Substitutions in a minibinder against a Ruminococcus DUF3783 domain-containing protein

The starting design is a helical minibinder of 88 residues, modelled against a DUF3783 domain-containing protein from Ruminococcus. All structures and outcomes here are computed predictions, and none comes from an experiment.

Target sequence: MEKLLCIAVPDAKSVEAIAARLRIRTVFISPEQYQTPVGTLAGYTKITPQSDMPNTDTLPQEGILVLCEFKNNRMDRLLQALRQNGMQSVYKAILTPSNAGWSIMQLAHALMEERRQMESRHN

Starting design: MASVKEIIEVLEEIAKQIYEIYKNYENGGGLMILLDILIDEIEPKLEKGEMTLEEAIERVEKAIEILKSKGADTEELEALLEKLKKLQ

Predicted complex (target, then binder):
């Protein structure tokens, strides 16, 4: 079942409206859940927490969306709708077997670190 | 010297390949940073003259390095990078 985990998104109503139009279920994650593995938050059982990944104390202001079980063209439609609503800067990740054991704080660290790597000055 | 339109067309091909990697990624982190940067930062800055082709090439090279370090098959991206470099 297609599912969108929403973490600290500043415009929650716009995300809900987009998701509703596309018939995507939204799950809004509260701070009490930030240490729970993202795969568990998505509804999977038997998820082993990943203890070796670094974490962060600060979530990005843009928020995070986790795309769960999206079929082919459905992800493209979501990305397009976010862009049309000026929300393209929100951090996005696909739930995979390799990240399912990460907490929200570990996922946020990974997202921000990869962005920092892309913005590193070789210029 | 290539036009901005020609440069954007190659970048769109690169974006499509990154998108296919995300859809078929079995062992990566699933992080959609590189696609977002390409579409929402690099292309608009090139269109506005705020970024040079050399700067864009450096950003694409970095993206390929990151994807390769995560185990992605980057052969098609590397071929597109060479195509982009020929537009210099």
């Amino acid at each position: 079942m297609e599912k969108l985990l929403c973490i600290a998104v500043p415009d929650a109503k716009s995300v809900e409206a987009i998701a509703a139009r596309l018939r995507i279920r939204t799950v809004f994650i509260s701070p009490e859940q930030y240490q729970t593995p993202v795969g568990t938050l998505a509804g999977y059982t038997k998820i082993t927490p990943q203890s070796d990944m670094p974490n962060t104390d600060t979530l990005p202001q843009e928020g995070i969306l986790v795309l769960c079980e999206f079929k082919n063209n459905r992800m493209d439609r979501l990305l397009q709708a976010l862009r049309q609503n000026g929300m393209q800067s929100v951090y996005k990740a696909i739930l995979t077997p390799s990240n399912a054991g990460w907490s929200i704080m570990q996922l946020a660290h990974a997202l921000m670190e990869e962005r920092r790597q892309m913005e590193s000055r070789h210029n | 010297m290539a036009s901005v339109k020609e440069i954007i067309e190659v970048l769109e091909e690169i974006a499509k390949q990154i998108y296919e990697i995300y859809k078929n990624y079995e062992n990566g982190g699933g992080l959609m940073i590189l696609l977002d940067i390409l579409i929402d930062e690099i292309e608009p800055k090139l269109e506005k003259g705020e970024m040079t082709l050399e700067e864009a090439i450096e950003r694409v090279e970095k993206a390929i390095e990151i994807l390769k370090s995560k185990g992605a098959d980057t052969e098609e991206l590397e071929a597109l990078l060479e195509k982009l470099k020929k537009l210099q």

The binder's second helix and the loop before it lie along a target strand, with backbone hydrogen bonds from binder Gly30 and Met32 to target Ile94 and Lys92. Binder Leu31, Ile33, Leu34 and Ile37 meet the target's helical stretch from Ala110 to Met118, as does the third helix. Binder Tyr19, in the first helix, rests against target Met75 and Asp76. Salt bridges join binder Asp36, Asp40, Glu41 and Lys70 to target Lys92, Arg83, Arg115 and Glu114, respectively.

The K23L, E41S mutant is predicted to bind more weakly than the starting design. Binder Lys23 only grazes the target, whereas Glu41 pairs with target Arg115, and neither replacement keeps a steady contact. Losing that salt bridge is the likelier cost, even though serine removes a like charge near target Glu119.

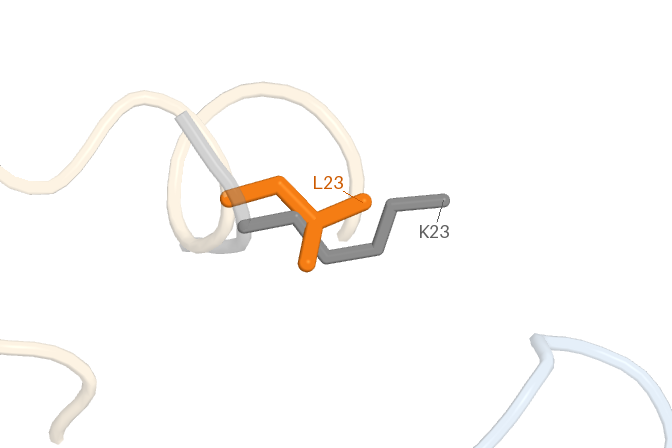
K23L, with the old binder laid onto the new pose and no target residue near enough to draw; close-ups show old side chains gray, new ones orange and target residues blue. Only one of the repeated predictions is pictured each time, with dashes for its possible hydrogen bonds; the discussion ignores those that don't recur across predictions.

Following G28S, G29L and L31H, the complex is predicted to be far less stable. Ser28 brushes target Thr96, and Leu29 reaches target Asn99, Trp102 and Leu107, but the loop's backbone hydrogen bonds to Asn99 and Ile94 disappear. His31 also gives up leucine's nonpolar contact with target Ala110 and Leu111. The added bulk apparently cannot repay these losses.

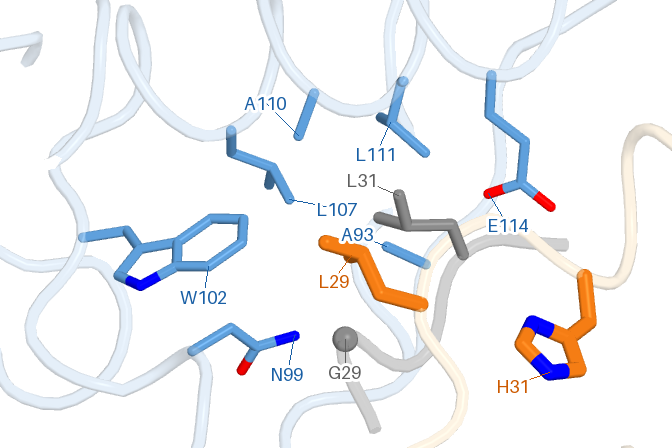
G29L and L31H, with target Asn99, Trp102, Leu107, Ala110, Leu111 and Glu114.

I'd call Y19W with E58D neutral for predicted binding, so the starting design stays. Trp19 keeps target Met75 and trades tyrosine's hydrogen bond to the Asp76 backbone for contact with target Asn72 and Ile94, perhaps an even exchange. Asp58 only skims target His122.

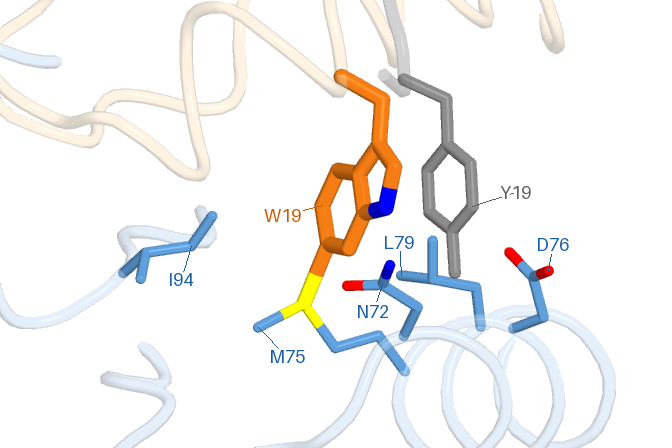
Y19W, with target Asn72, Met75, Asp76, Leu79 and Ile94.

The Y19R, I33T mutant is expected to bind more strongly and becomes the best design so far. Arg19 still lies against target Met75 and adds a salt bridge to Asp76. The smaller Thr33 lets go of target Tyr91 and Leu111 but stays beside Glu114 and Arg115, charged neighbours that may suit a polar side chain. Either substitution could account for the gain.

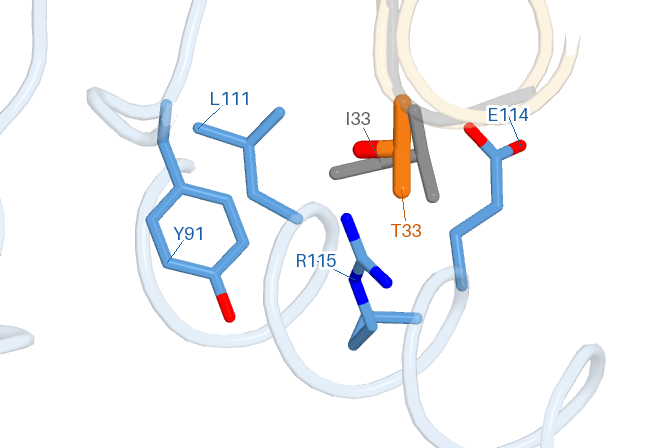
I33T, with target Tyr91, Leu111, Glu114 and Arg115.

After G30S and I66K, the modelled complex is far less stable. The binder cannot be placed reliably, so there are no new contacts to read. Gly30 bonds to the backbone of target Ile94 and may have no room for a side chain, while lysine at 66 puts a charge where isoleucine covered target Met118.

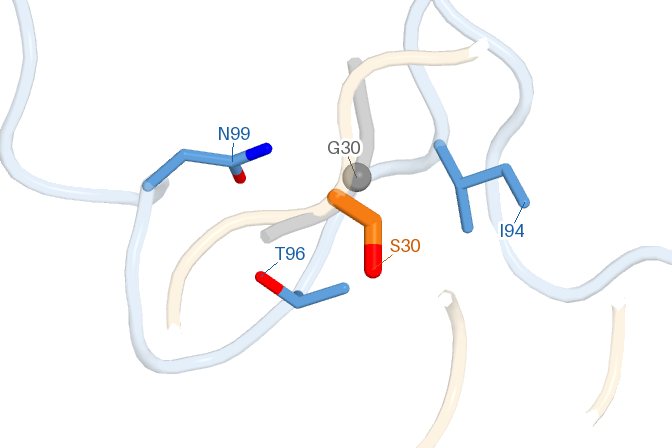
G30S, with target Ile94, Thr96 and Asn99.

I'd call L31P with T33I a heavy loser for predicted binding. Pro31 keeps target Ala110 and Leu111 but loses Glu114, while Ile33 regains target Tyr91. These modest changes hardly explain so large a drop. Isoleucine was already present at the start, so I suspect proline's constraint on the loop backbone.

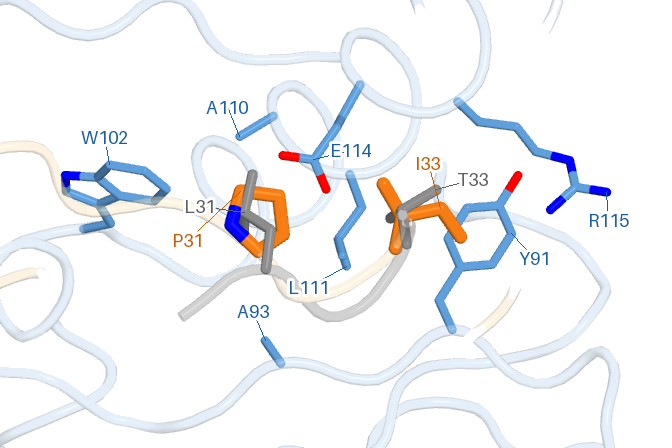
L31P and T33I, with target Tyr91, Ala110, Leu111, Glu114 and Arg115.

The D40T, E58Y mutant is predicted to bind more weakly than the best design so far. In that design, binder Asp40 and Glu58 form salt bridges with target Arg83 and Arg121. Thr40 retains only target Gln88, and Tyr58 leans on Arg121 while hydrogen bonding to the backbone of target Ser120. Neutral contacts seem a poor exchange for the charge pairs.

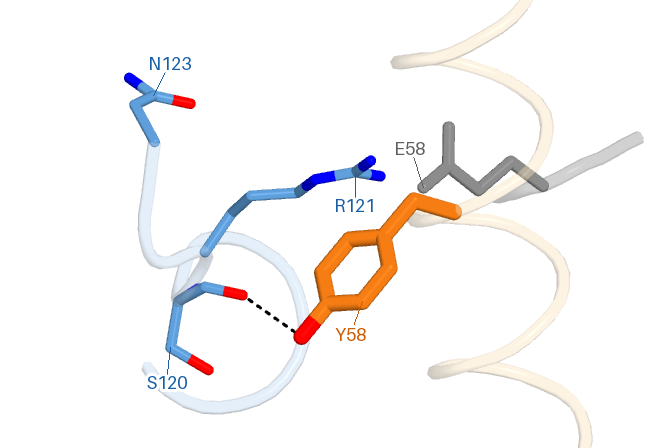
E58Y, with target Ser120, Arg121 and Asn123.

Following I39K, the complex is computed to be about equally stable, and the substitution is not kept. Either side chain only grazes target Arg83, which fits the lack of effect.

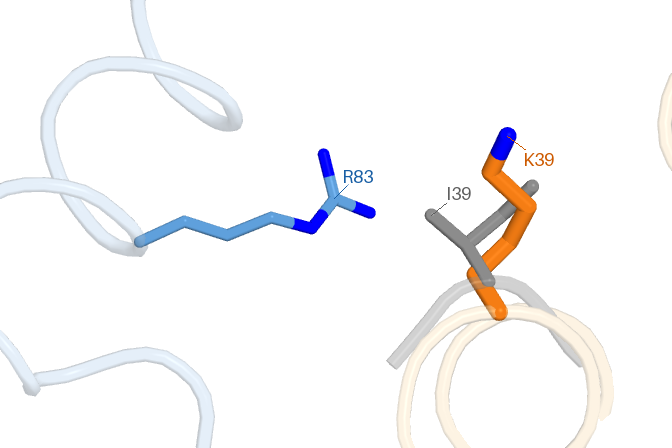
I39K, with target Arg83.

I'd call I39K with A63M a winner for predicted binding, and both carry forward. Lys39 has no steady target contact and was neutral alone, so the credit probably belongs to Met63. Like alanine, it touches target Met118, but its longer, flexible side chain may fit that nonpolar surface more closely.

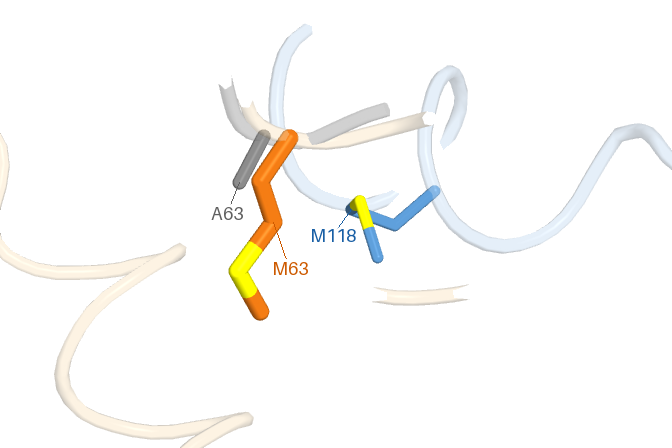
A63M, with target Met118.

The R19Y, I37N mutant is expected to bind far more weakly. Tyr19 touches target Asn72, Met75 and Ile94 but forfeits the salt bridge to Asp76. Asn37 sets a polar amide against target Met118 and loses Arg115, whose salt bridge with binder Glu41 also breaks. Both sites plausibly contribute.

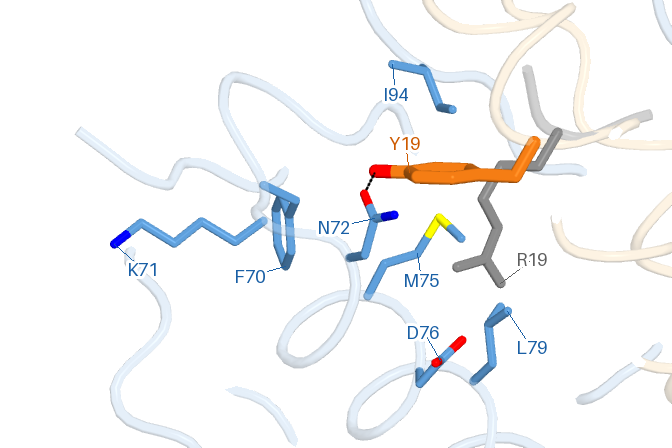
R19Y, with target Asn72, Met75, Asp76 and Ile94.

With E20D, Y25H and M32L, the predicted complex is more stable, making this the best design so far. Leu32 holds the backbone bond to target Lys92 and stays against the strand through Ile94, without methionine's reach to Leu67 and Met75. Position 20 still just brushes target Asn72, and His25 exchanges tyrosine's contact with target Pro97 for a light touch on Ser98. Binder Lys23 and Ile66 pick up target Ile94 and Glu114, respectively. The binder may seat better overall, but no single substitution can be credited.

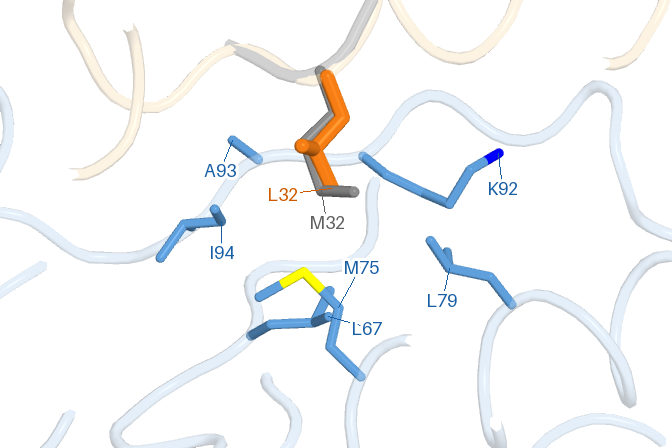
M32L, with target Leu67, Met75, Leu79, Lys92, Ala93 and Ile94.

L35R looks to me like a winner for modelled binding, and it is kept. Leucine scarcely reaches target Leu79, whereas arginine lies against it. The gain may come from arginine's long aliphatic stem, which can cover a nonpolar residue while leaving its charge exposed to water.

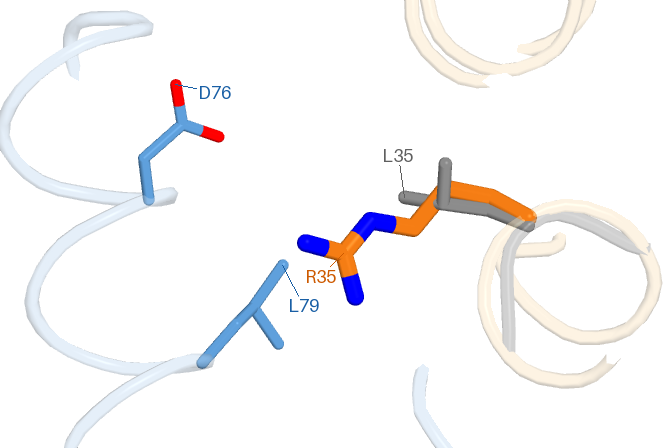
L35R, with target Asp76 and Leu79.

The K23Q, L32W mutant is predicted to bind far more weakly than the best design so far. Gln23 loses lysine's hydrogen bond to target Asn72. Trp32 keeps the backbone bond and extends to target Leu67 and Met75, but binder Arg19 comes away from Asn72 and Met75. The bulky ring may be crowding the first helix off the target.

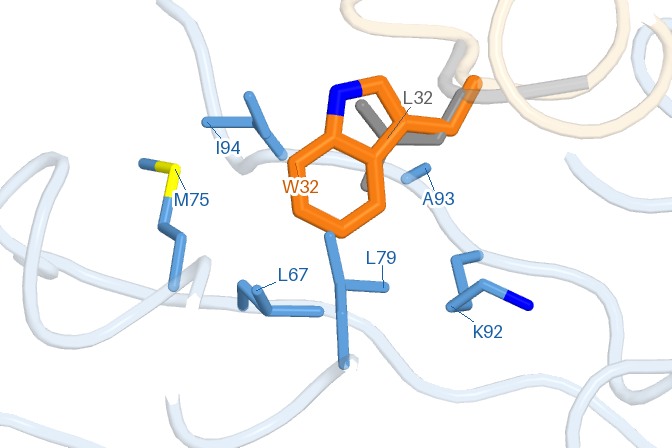
L32W, with target Leu67, Met75, Leu79, Lys92 and Ile94.

Following D20V, D36W and R59Y, the computed complex is much less stable. Val20 sheds only a faint contact. Trp36 lies against target Leu79 and Lys92 but cannot replace aspartate's salt bridge to that lysine, and binder Arg35 shifts from Leu79 to pair with target Asp76. Tyr59 touches target Met118 and His122 without arginine's hydrogen bond to the Met118 backbone. Trading these polar links for aromatic bulk is the probable cost.

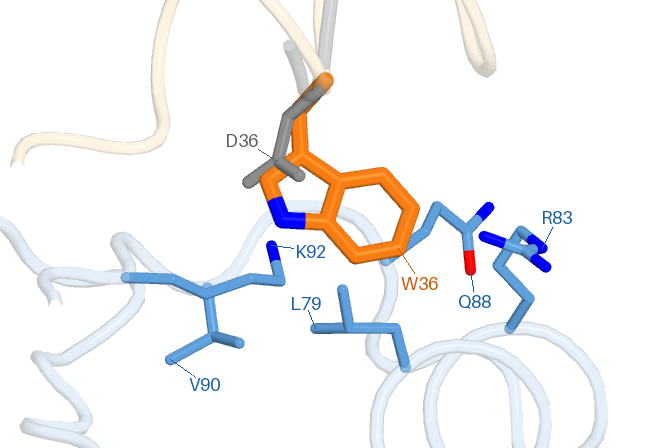
D36W, with target Leu79, Arg83, Gln88, Val90 and Lys92.

I'd call G29L with L31N a loser for predicted binding by a wide margin. Leu29 gains target Trp102 and keeps the backbone bond to Asn99, but drops the one to Ser98. Asn31 hydrogen bonds to target Ala110 and Glu114, yet places a polar group against Leu111. As with histidine earlier, a polar residue at 31 may be a poor match, though G29L accompanies both.

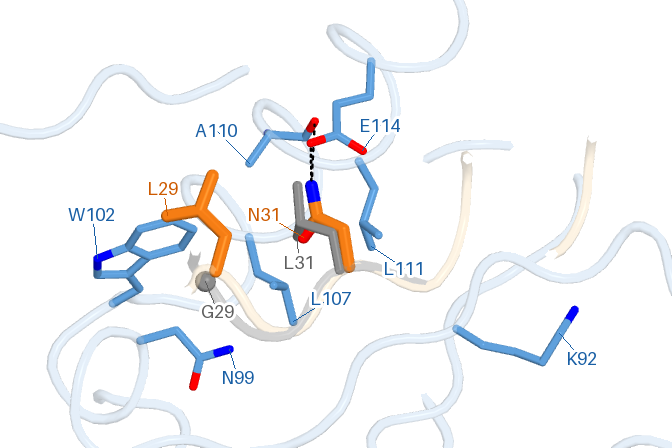
L31N and G29L, with target Asn99, Trp102, Ala110, Leu111 and Glu114.

The G30R, L31I, L32K mutant is expected to bind far more weakly, and no dependable bound arrangement emerges. Binder Gly30 and Leu32 supply the backbone bonds to the target strand, so long charged side chains there may prevent a close approach. The effect of isoleucine at 31 cannot be separated out.

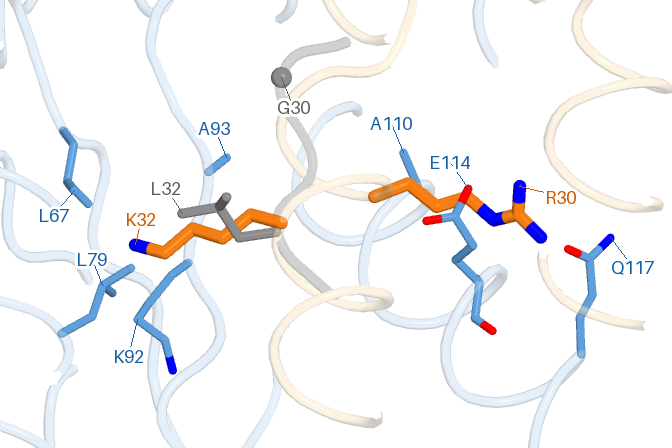
L32K and G30R, with the mutant laid onto the earlier design's pose, and target Leu67, Leu79, Lys92, Ala93, Ala110, Glu114 and Gln117.

The best design overall is the one completed by L35R. It carries Y19R, E20D, Y25H, M32L, I33T, L35R, I39K and A63M, and is predicted to bind far better than the start, with a confidently modelled interface.

Final design: MASVKEIIEVLEEIAKQIRDIYKNHENGGGLLTLRDILKDEIEPKLEKGEMTLEEAIERVEKMIEILKSKGADTEELEALLEKLKKLQ

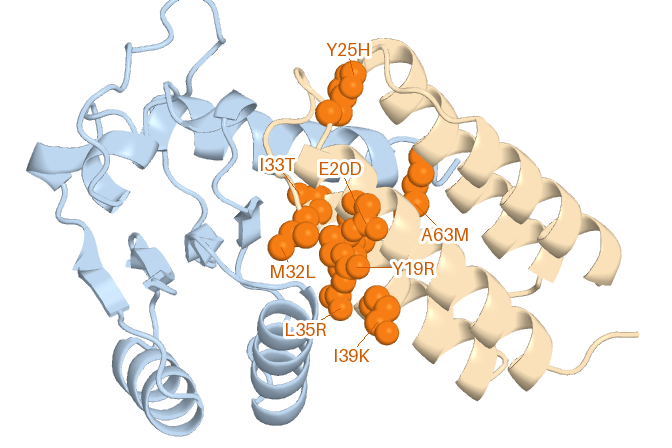
The whole final complex, with the target pale blue, the binder pale orange and side chains that differ from the start as orange spheres.

The predictions favor a binder whose backbone at 30 and 32 bonds to the target strand at Ile94 and Lys92. They prefer glycines at binder positions 29 and 30, leucine at 31 against target Ala110 and Leu111, and a medium-sized nonpolar residue at 32, followed by a small polar threonine at 33. Target Met118 is best covered by nonpolar side chains, here binder Leu34, Ile37, Met63 and Ile66, and target Leu79 by the long side chain of binder Arg35.

Around this core they favor complementary charges: binder Arg19 and Lys70 facing target Asp76 and Glu114, and acidic binder residues at 36, 40 and 41 facing target Lys92, Arg83 and Arg115. They disfavor removing those pairs, adding side chains at 29 or 30, proline at 31, polar residues at 31 or 37, and bulk or charge at 32. Most of these preferences are inferred from substitutions made together, so they are firmer for each region than for any one residue.